# Designing a minibinder against a bacterial nucleotidyl transferase domain

The site on this bacterial polymerase nucleotidyl transferase domain-containing protein mixes two kinds of chemistry. A helix exposes a tyrosine and leucines among charged, mostly acidic side chains, so a binder has to cover nonpolar surface without stranding charges away from water. Nothing here is measured: every structure and every outcome is a computational prediction.

Target sequence: MKPLKKWENMPSCTEDFLRKIKFSISNLVPNSDIILHGSRVRNEAHEHSDWDLVILVDGPVDKTTTLNIKDCLYDLELENNEIISSIVRTKQEWKSPKYLSLPFRIAVENEGIVL

Starting binder, 68 residues: SKEIRKMLEKIAKELAKKIKEKLKKGKGVSKYELTDRLVKQYKDKFSEEDLKMLYFLVAQEVRKLLSQ

The predicted pose of the binder on its target:
Amino acid sequence: MKPLKKWENMPSCTEDFLRKIKFSISNLVPNSDIILHGSRVRNEAHEHSDWDLVILVDGPVDKTTTLNIKDCLYDLELENNEIISSIVRTKQEWKSPKYLSLPFRIAVENEGIVL
Amino acid sequence: SKEIRKMLEKIAKELAKKIKEKLKKGKGVSKYELTDRLVKQYKDKFSEEDLKMLYFLVAQEVRKLLSQ
């Protein structure tokens, strides 16, 4: 994974949108990690492609936390005319030996952009 | 297709009115959850990609109705 500021092939209008996501989610859930992955990072996206996010949090992932995050992203989608697809996981689960071997986890590690 | 998109737009306007009515009752329900729930009623009618578009269109219509 690499940080957002080191993403050299980033489309010019993308940075502002991603920084809005970082700001809003970090205020809502302090100490969260946000990783962009998928077609937008691979420069394979079309105009209507979604923005694929992995959101990693310290505490347990319960219904209230998930809905607060999803409502925050809902508003960002509308303000920016974009589609966001997100999953929310704990940092502990994401870093566990079991997860480190999963194909999805490996793909995100290889291509992911940390916001 | 353009035909599917127009169909989704019509459905989105209908669902957004229902969401506005539920939000007016002041129950503090999540806009995401209401939208997700109503869109999923169409899971057997549309592809997963079209359901994502329907979700987005509903959210747009809700914002329009709430800004009036």

At the start, the binder's loop residue Ser30 and the beginning of helix 2 lie against target Leu67, Asp71 and Tyr74. Binder helix 3 covers target Tyr74 and Leu78 and extends to Asn81, Ile83 and Asp50. Each mutant is compared with the parent, meaning the best design so far.

Mutant 1. With A59K, in helix 3, predicted binding is improved. The binder's Ala59 rests against target Tyr74 and Leu78, whereas lysine keeps the Tyr74 contact and forms a salt bridge to Glu77. That charge pair plausibly explains the gain, although other contacts also shift, and binder Gln60 loses its hydrogen bond to target Asn81. This mutant becomes the parent.

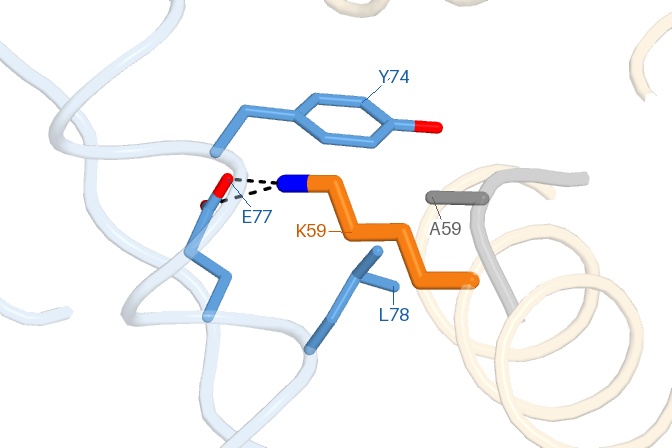
A59K with target Tyr74, Glu77 and Leu78, showing the old side chain in gray, the new one in orange and target residues in blue. Each close-up shows one of several predicted models, with close polar atoms joined by dashes; the text counts only contacts that most of the models share.

Mutant 2. S30K/Y32Q, where the loop enters helix 2, is predicted to bind worse. Binder Lys30 trades serine's hydrogen bond to target Asp71 for one to Asn68. Binder Gln32 touches target Lys70 and Tyr74 but gives up the tyrosine's contact with Leu67. Either the lost hydrogen bond or the smaller nonpolar surface could be responsible. The parent stays.

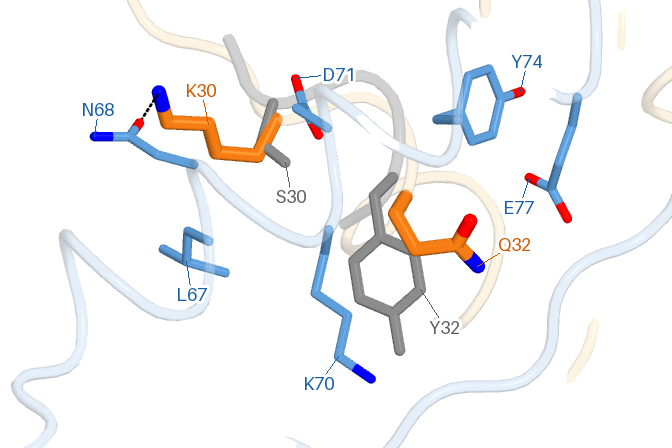
S30K/Y32Q beside target Leu67, Asn68, Lys70, Asp71 and Tyr74.

Mutant 3. K31R/Y32W changes neighbors in helix 2, and predicted affinity rises. Binder Arg31 retains the salt bridge to target Asp75 and adds packing against Asp71. Binder Trp32 spans target Leu67, Lys70 and now Tyr74. The broader indole ring probably covers this patch more fully, but the two contributions cannot be separated. Both mutations are carried forward.

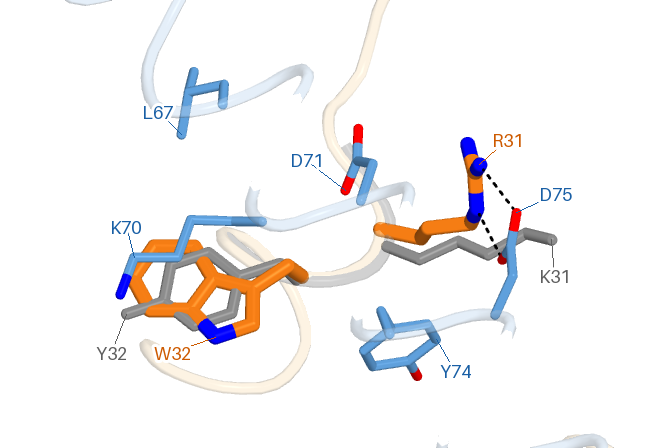
K31R/Y32W with target Leu67, Lys70, Asp71, Tyr74 and Asp75.

Mutant 4. R5I/K52M is predicted to destabilize the complex. Binder position 5, in helix 1, has no lasting contact with the target in either form. In helix 3, binder Lys52 pairs with target Asp50, while the uncharged methionine only grazes Asp50 and Ile83. The missing salt bridge is the likelier cause, and neither mutation is kept.

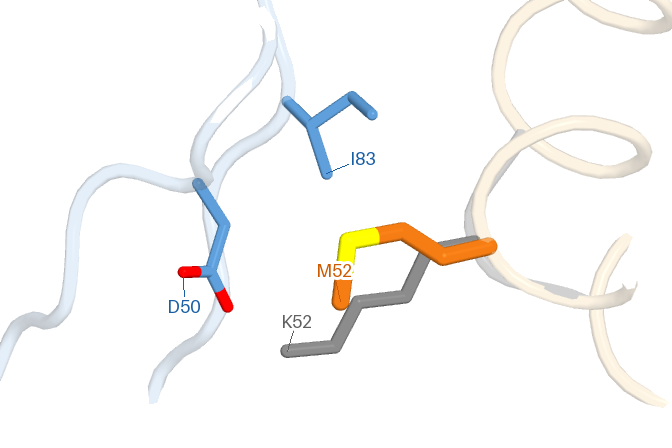
K52M near target Asp50 and Ile83.

Mutant 5. For F56L/K59R, both in helix 3, predicted affinity falls sharply. Binder Leu56 keeps phenylalanine's contact with target Ile83 but loses Asn81, and binder Met53 leaves target His48. Arginine at binder position 59 has the same partners as lysine. These modest changes do not explain so large a drop. The parent is retained.

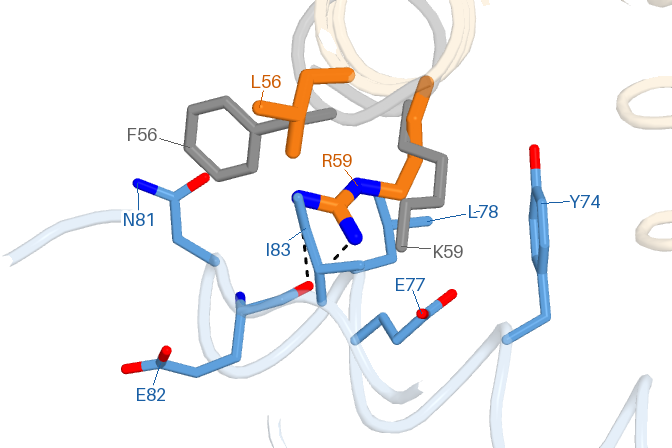
F56L/K59R among target Tyr74, Glu77, Leu78, Asn81, Glu82 and Ile83.

Mutant 6. S30N, alone in the loop, is predicted to be severely damaging. Binder Ser30 hydrogen-bonds to target Asp71, but asparagine bonds to the backbone of Leu67 instead. Binder Trp32 also loses its backbone hydrogen bond to Asp71. The short serine seems to hold the start of helix 2 at a suitable distance from that carboxylate, and it stays.

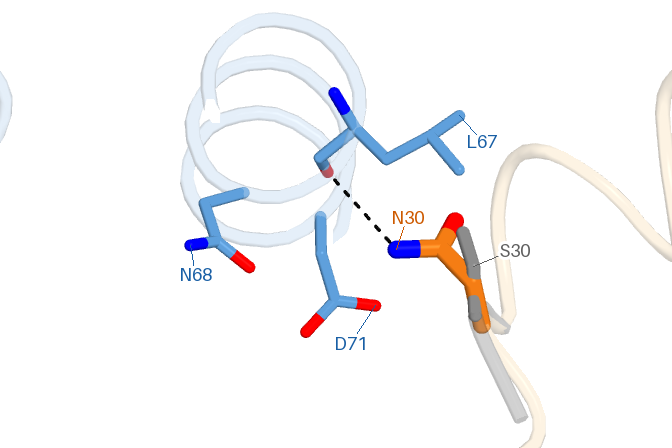
S30N beside target Leu67, Asn68 and Asp71.

Mutant 7. With W32K/R63K, in helices 2 and 3, predicted binding is greatly reduced. In the parent, binder Trp32 covers target Leu67, Lys70 and Tyr74, and binder Arg63 hydrogen-bonds to target Asn81 and the Leu78 backbone. The mutant cannot be placed reliably, so its contacts are unknown. Losing both an aromatic face and a versatile hydrogen-bond donor may loosen both helices. The pair is discarded.

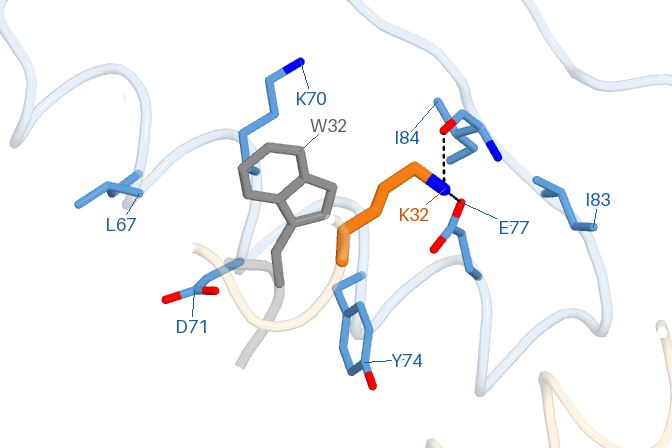
W32K with target residues including Leu67, Lys70, Asp71 and Tyr74.

Mutant 8. E33N/K59R is predicted to bind worse than the parent. In helix 2, binder Asn33 still touches target Leu67 but lacks glutamate's salt bridge to target Lys63. Binder Arg59 keeps the bridge to target Glu77 yet loses lysine's hydrogen bond to the Glu82 backbone. Either polar loss could matter, and neither mutation goes forward.

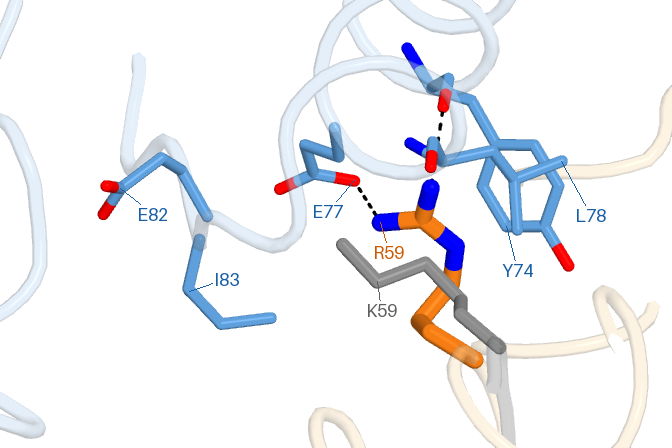
K59R with target Tyr74, Glu77, Leu78, Glu82 and Ile83.

Mutant 9. R31Q/E33W, in helix 2, is predicted to destabilize the complex strongly. Binder Gln31 preserves the backbone hydrogen bond to target Asp71 but cannot replace arginine's salt bridge to Asp75. Binder Trp33 forfeits the bridge to target Lys63 and hardly reaches Leu67. Removing complementary charges with little packing in return probably accounts for the result. The parent stands.

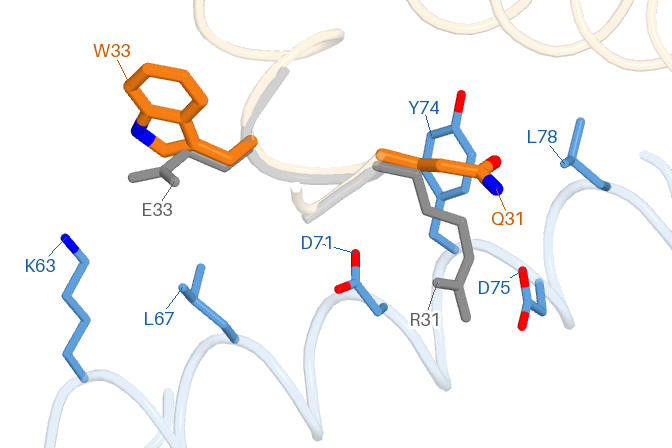
R31Q/E33W near target Lys63, Leu67, Asp71, Tyr74 and Asp75.

Mutant 10. F56L/K59A is predicted to be advantageous. Binder Ala59 gives up the salt bridge to target Glu77 and sits against Tyr74 and Leu78. Binder Leu56 reaches Glu77 as well as Asn81 and Ile83, while binder Glu49 and Lys52 gain contacts with target His48. Mutant 5 differs only at position 59, so alongside leucine the predictions clearly prefer alanine to arginine, perhaps because it lets helix 3 settle differently. Both mutations are kept, undoing mutant 1: the value of a residue can depend on its neighbors.

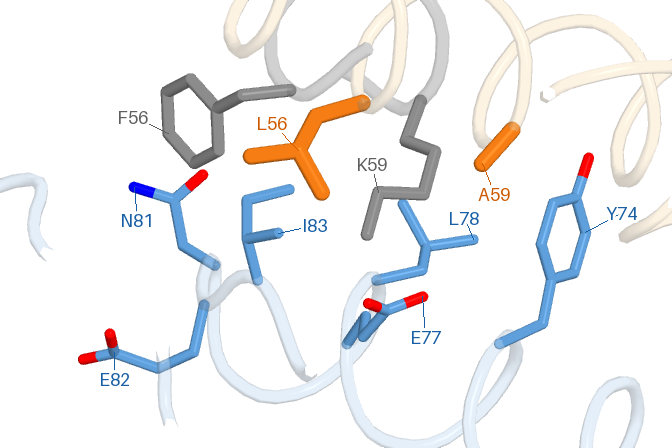
F56L/K59A among target Tyr74, Glu77, Leu78, Asn81, Glu82 and Ile83.

Mutant 11. With T35W/Q60K, predicted affinity falls steeply. Binder Thr35, in helix 2, lies against target Tyr74 and hydrogen-bonds to it, whereas binder Gln60, in helix 3, only skims target Leu78. The mutant has no dependable bound arrangement. A reasonable suspicion is that tryptophan removes the hydroxyl's bond and crowds the tyrosine. Neither mutation is adopted.

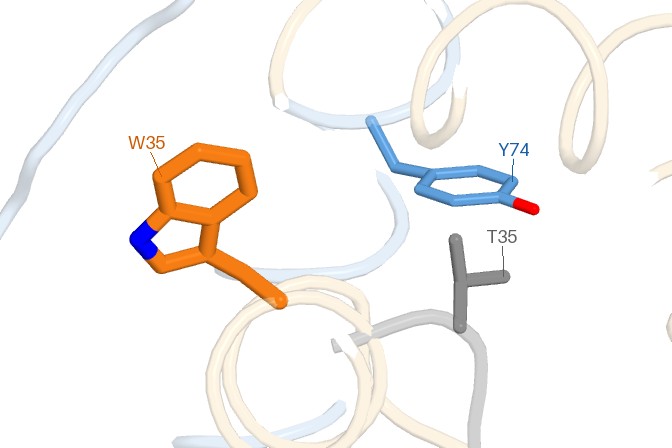
T35W beside target Tyr74, with the mutant laid onto the parent's pose.

Mutant 12. K22I/E49D is predicted to stabilize the complex. Binder position 22, in helix 1, makes no consistent target contact before or after. In helix 3, binder Asp49 touches target His48 just as the longer glutamate does. The contacts do not explain the gain or reveal which mutation supplies it. This mutant becomes the parent.

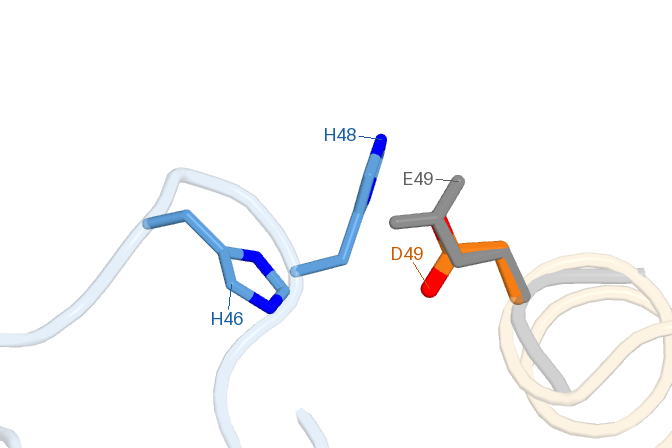
E49D near target His46 and His48.

Mutant 13. After K18I/V29L, predicted binding is essentially unchanged. Binder position 18, in helix 1, stays out of the interface, and the loop substitution at 29 removes only a faint contact with target Leu67. A neutral result fits such peripheral positions. The parent is kept.

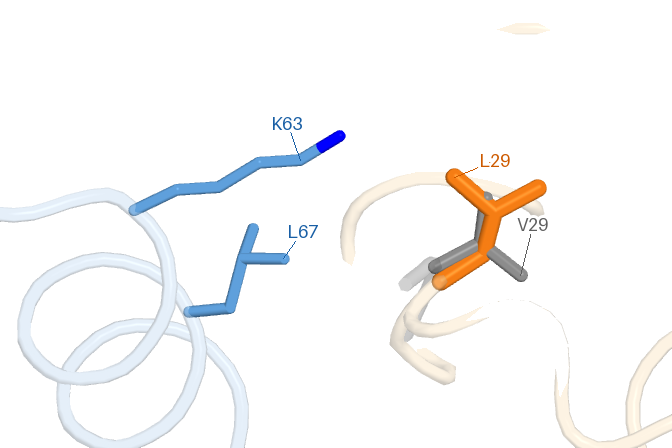
V29L with target Lys63 and Leu67.

Mutant 14. Q60K/V62L, in helix 3, is predicted to be tolerated, with no clear gain. Binder Lys60 makes fuller contact with target Leu78 than glutamine does, and binder Leu62, like valine, merely brushes target Tyr74. Tolerance of Q60K here points toward T35W as the problem in mutant 11, although the backgrounds differ. The parent does not change.

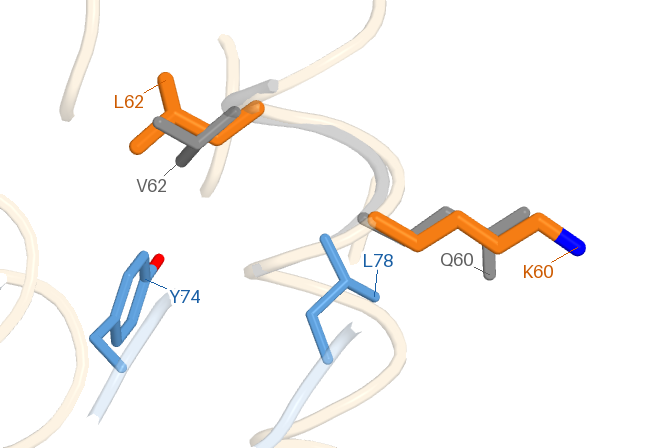
Q60K/V62L beside target Tyr74 and Leu78.

Mutant 15. S30P/R31K is predicted to bind far worse. In the parent, binder Ser30 hydrogen-bonds to target Asp71, and binder Arg31 forms salt bridges with Asp71 and Asp75. The mutant's placement is too uncertain to read contacts from. Because the starting design accommodates Lys31, suspicion falls on proline, which lacks the hydroxyl and restricts the backbone. Both mutations are dropped.

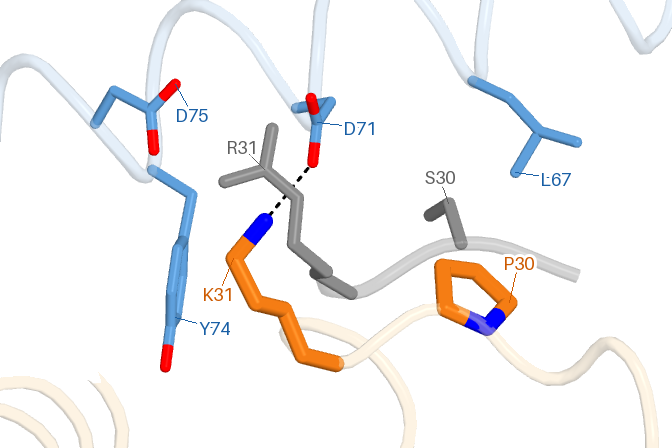
S30P/R31K with target Leu67, Asp71, Tyr74 and Asp75.

Mutant 16. For G26N, in the binder's loop, predicted binding is sharply reduced. Neither residue engages the target steadily, and the only lost contact is elsewhere, between binder Ala59 and target Leu78, which explains little. Glycine can adopt backbone angles that other residues find costly, so it may shape the turn that positions the helices. Gly26 stays.

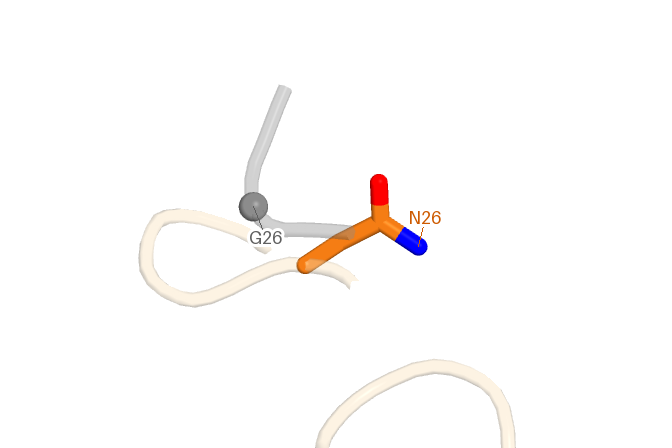
G26N, with no target residue close enough to be drawn.

Mutant 17. With S30N/E33Y, predicted affinity falls. Binder Asn30 again bonds to the backbone of target Leu67 in place of Asp71, and binder Arg31 loses its backbone hydrogen bond to Asp71. Binder Tyr33 touches Leu67, as glutamate does in this parent. The resemblance to mutant 6 implicates asparagine, though the penalty here is smaller. The parent is retained.

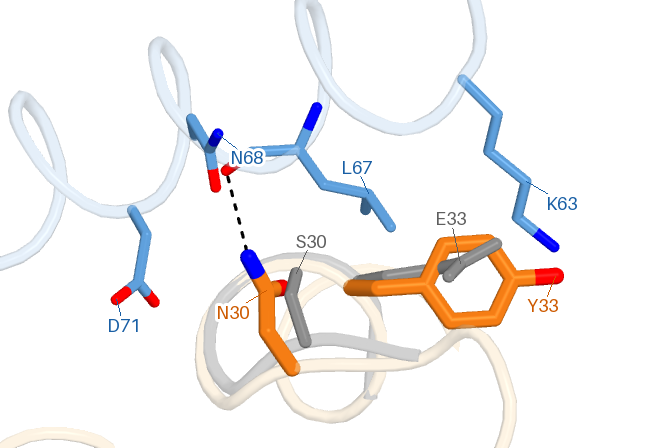
S30N/E33Y near target Lys63, Leu67, Asn68 and Asp71.

The best design overall is mutant 12, which carries K22I/K31R/Y32W/E49D/F56L relative to the start. It is predicted to bind far better than the starting design, and its interface is modelled with confidence.

Final sequence: SKEIRKMLEKIAKELAKKIKEILKKGKGVSRWELTDRLVKQYKDKFSEDDLKMLYLLVAQEVRKLLSQ

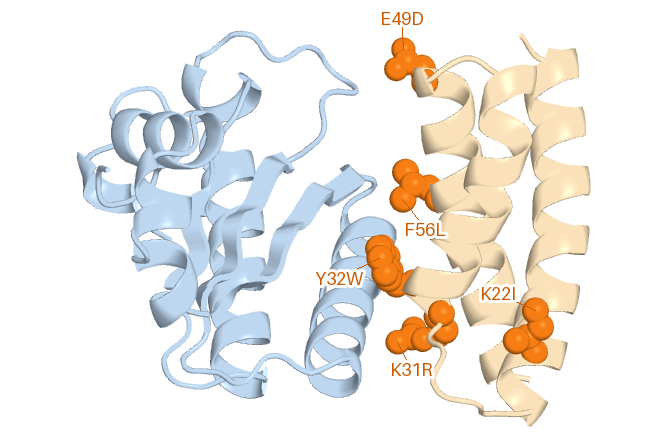
The whole final complex, with the target in pale blue, the binder in pale orange and side chains that differ from the start as orange spheres.

The predictions favor a binder anchored where its loop enters helix 2. That means a small hydrogen-bonding serine at 30 for target Asp71, a positive side chain at 31 for Asp71 and Asp75, and a broad aromatic at 32 across Leu67, Lys70 and Tyr74. Compact, polar Thr35 on the binder suits target Tyr74. Glutamate remains the choice at binder position 33, although its replacements come only in paired mutations and its salt bridge is absent from the final model.

Along helix 3, the predictions favor Asp49 beside target His48, a positive Lys52 for target Asp50, and nonpolar Leu56 together with small Ala59, facing target Ile83, Tyr74 and Leu78. Binder Tyr55 lies against target Tyr74 and hydrogen-bonds to Glu77, while binder Arg63 pairs with target Asp75 and Glu79. On the binder, the predictions argue against replacing Ser30 or Gly26 and, less directly, against removing the charge at 31 or 52, losing the ring at 32, adding bulk at 35 or placing arginine at 59.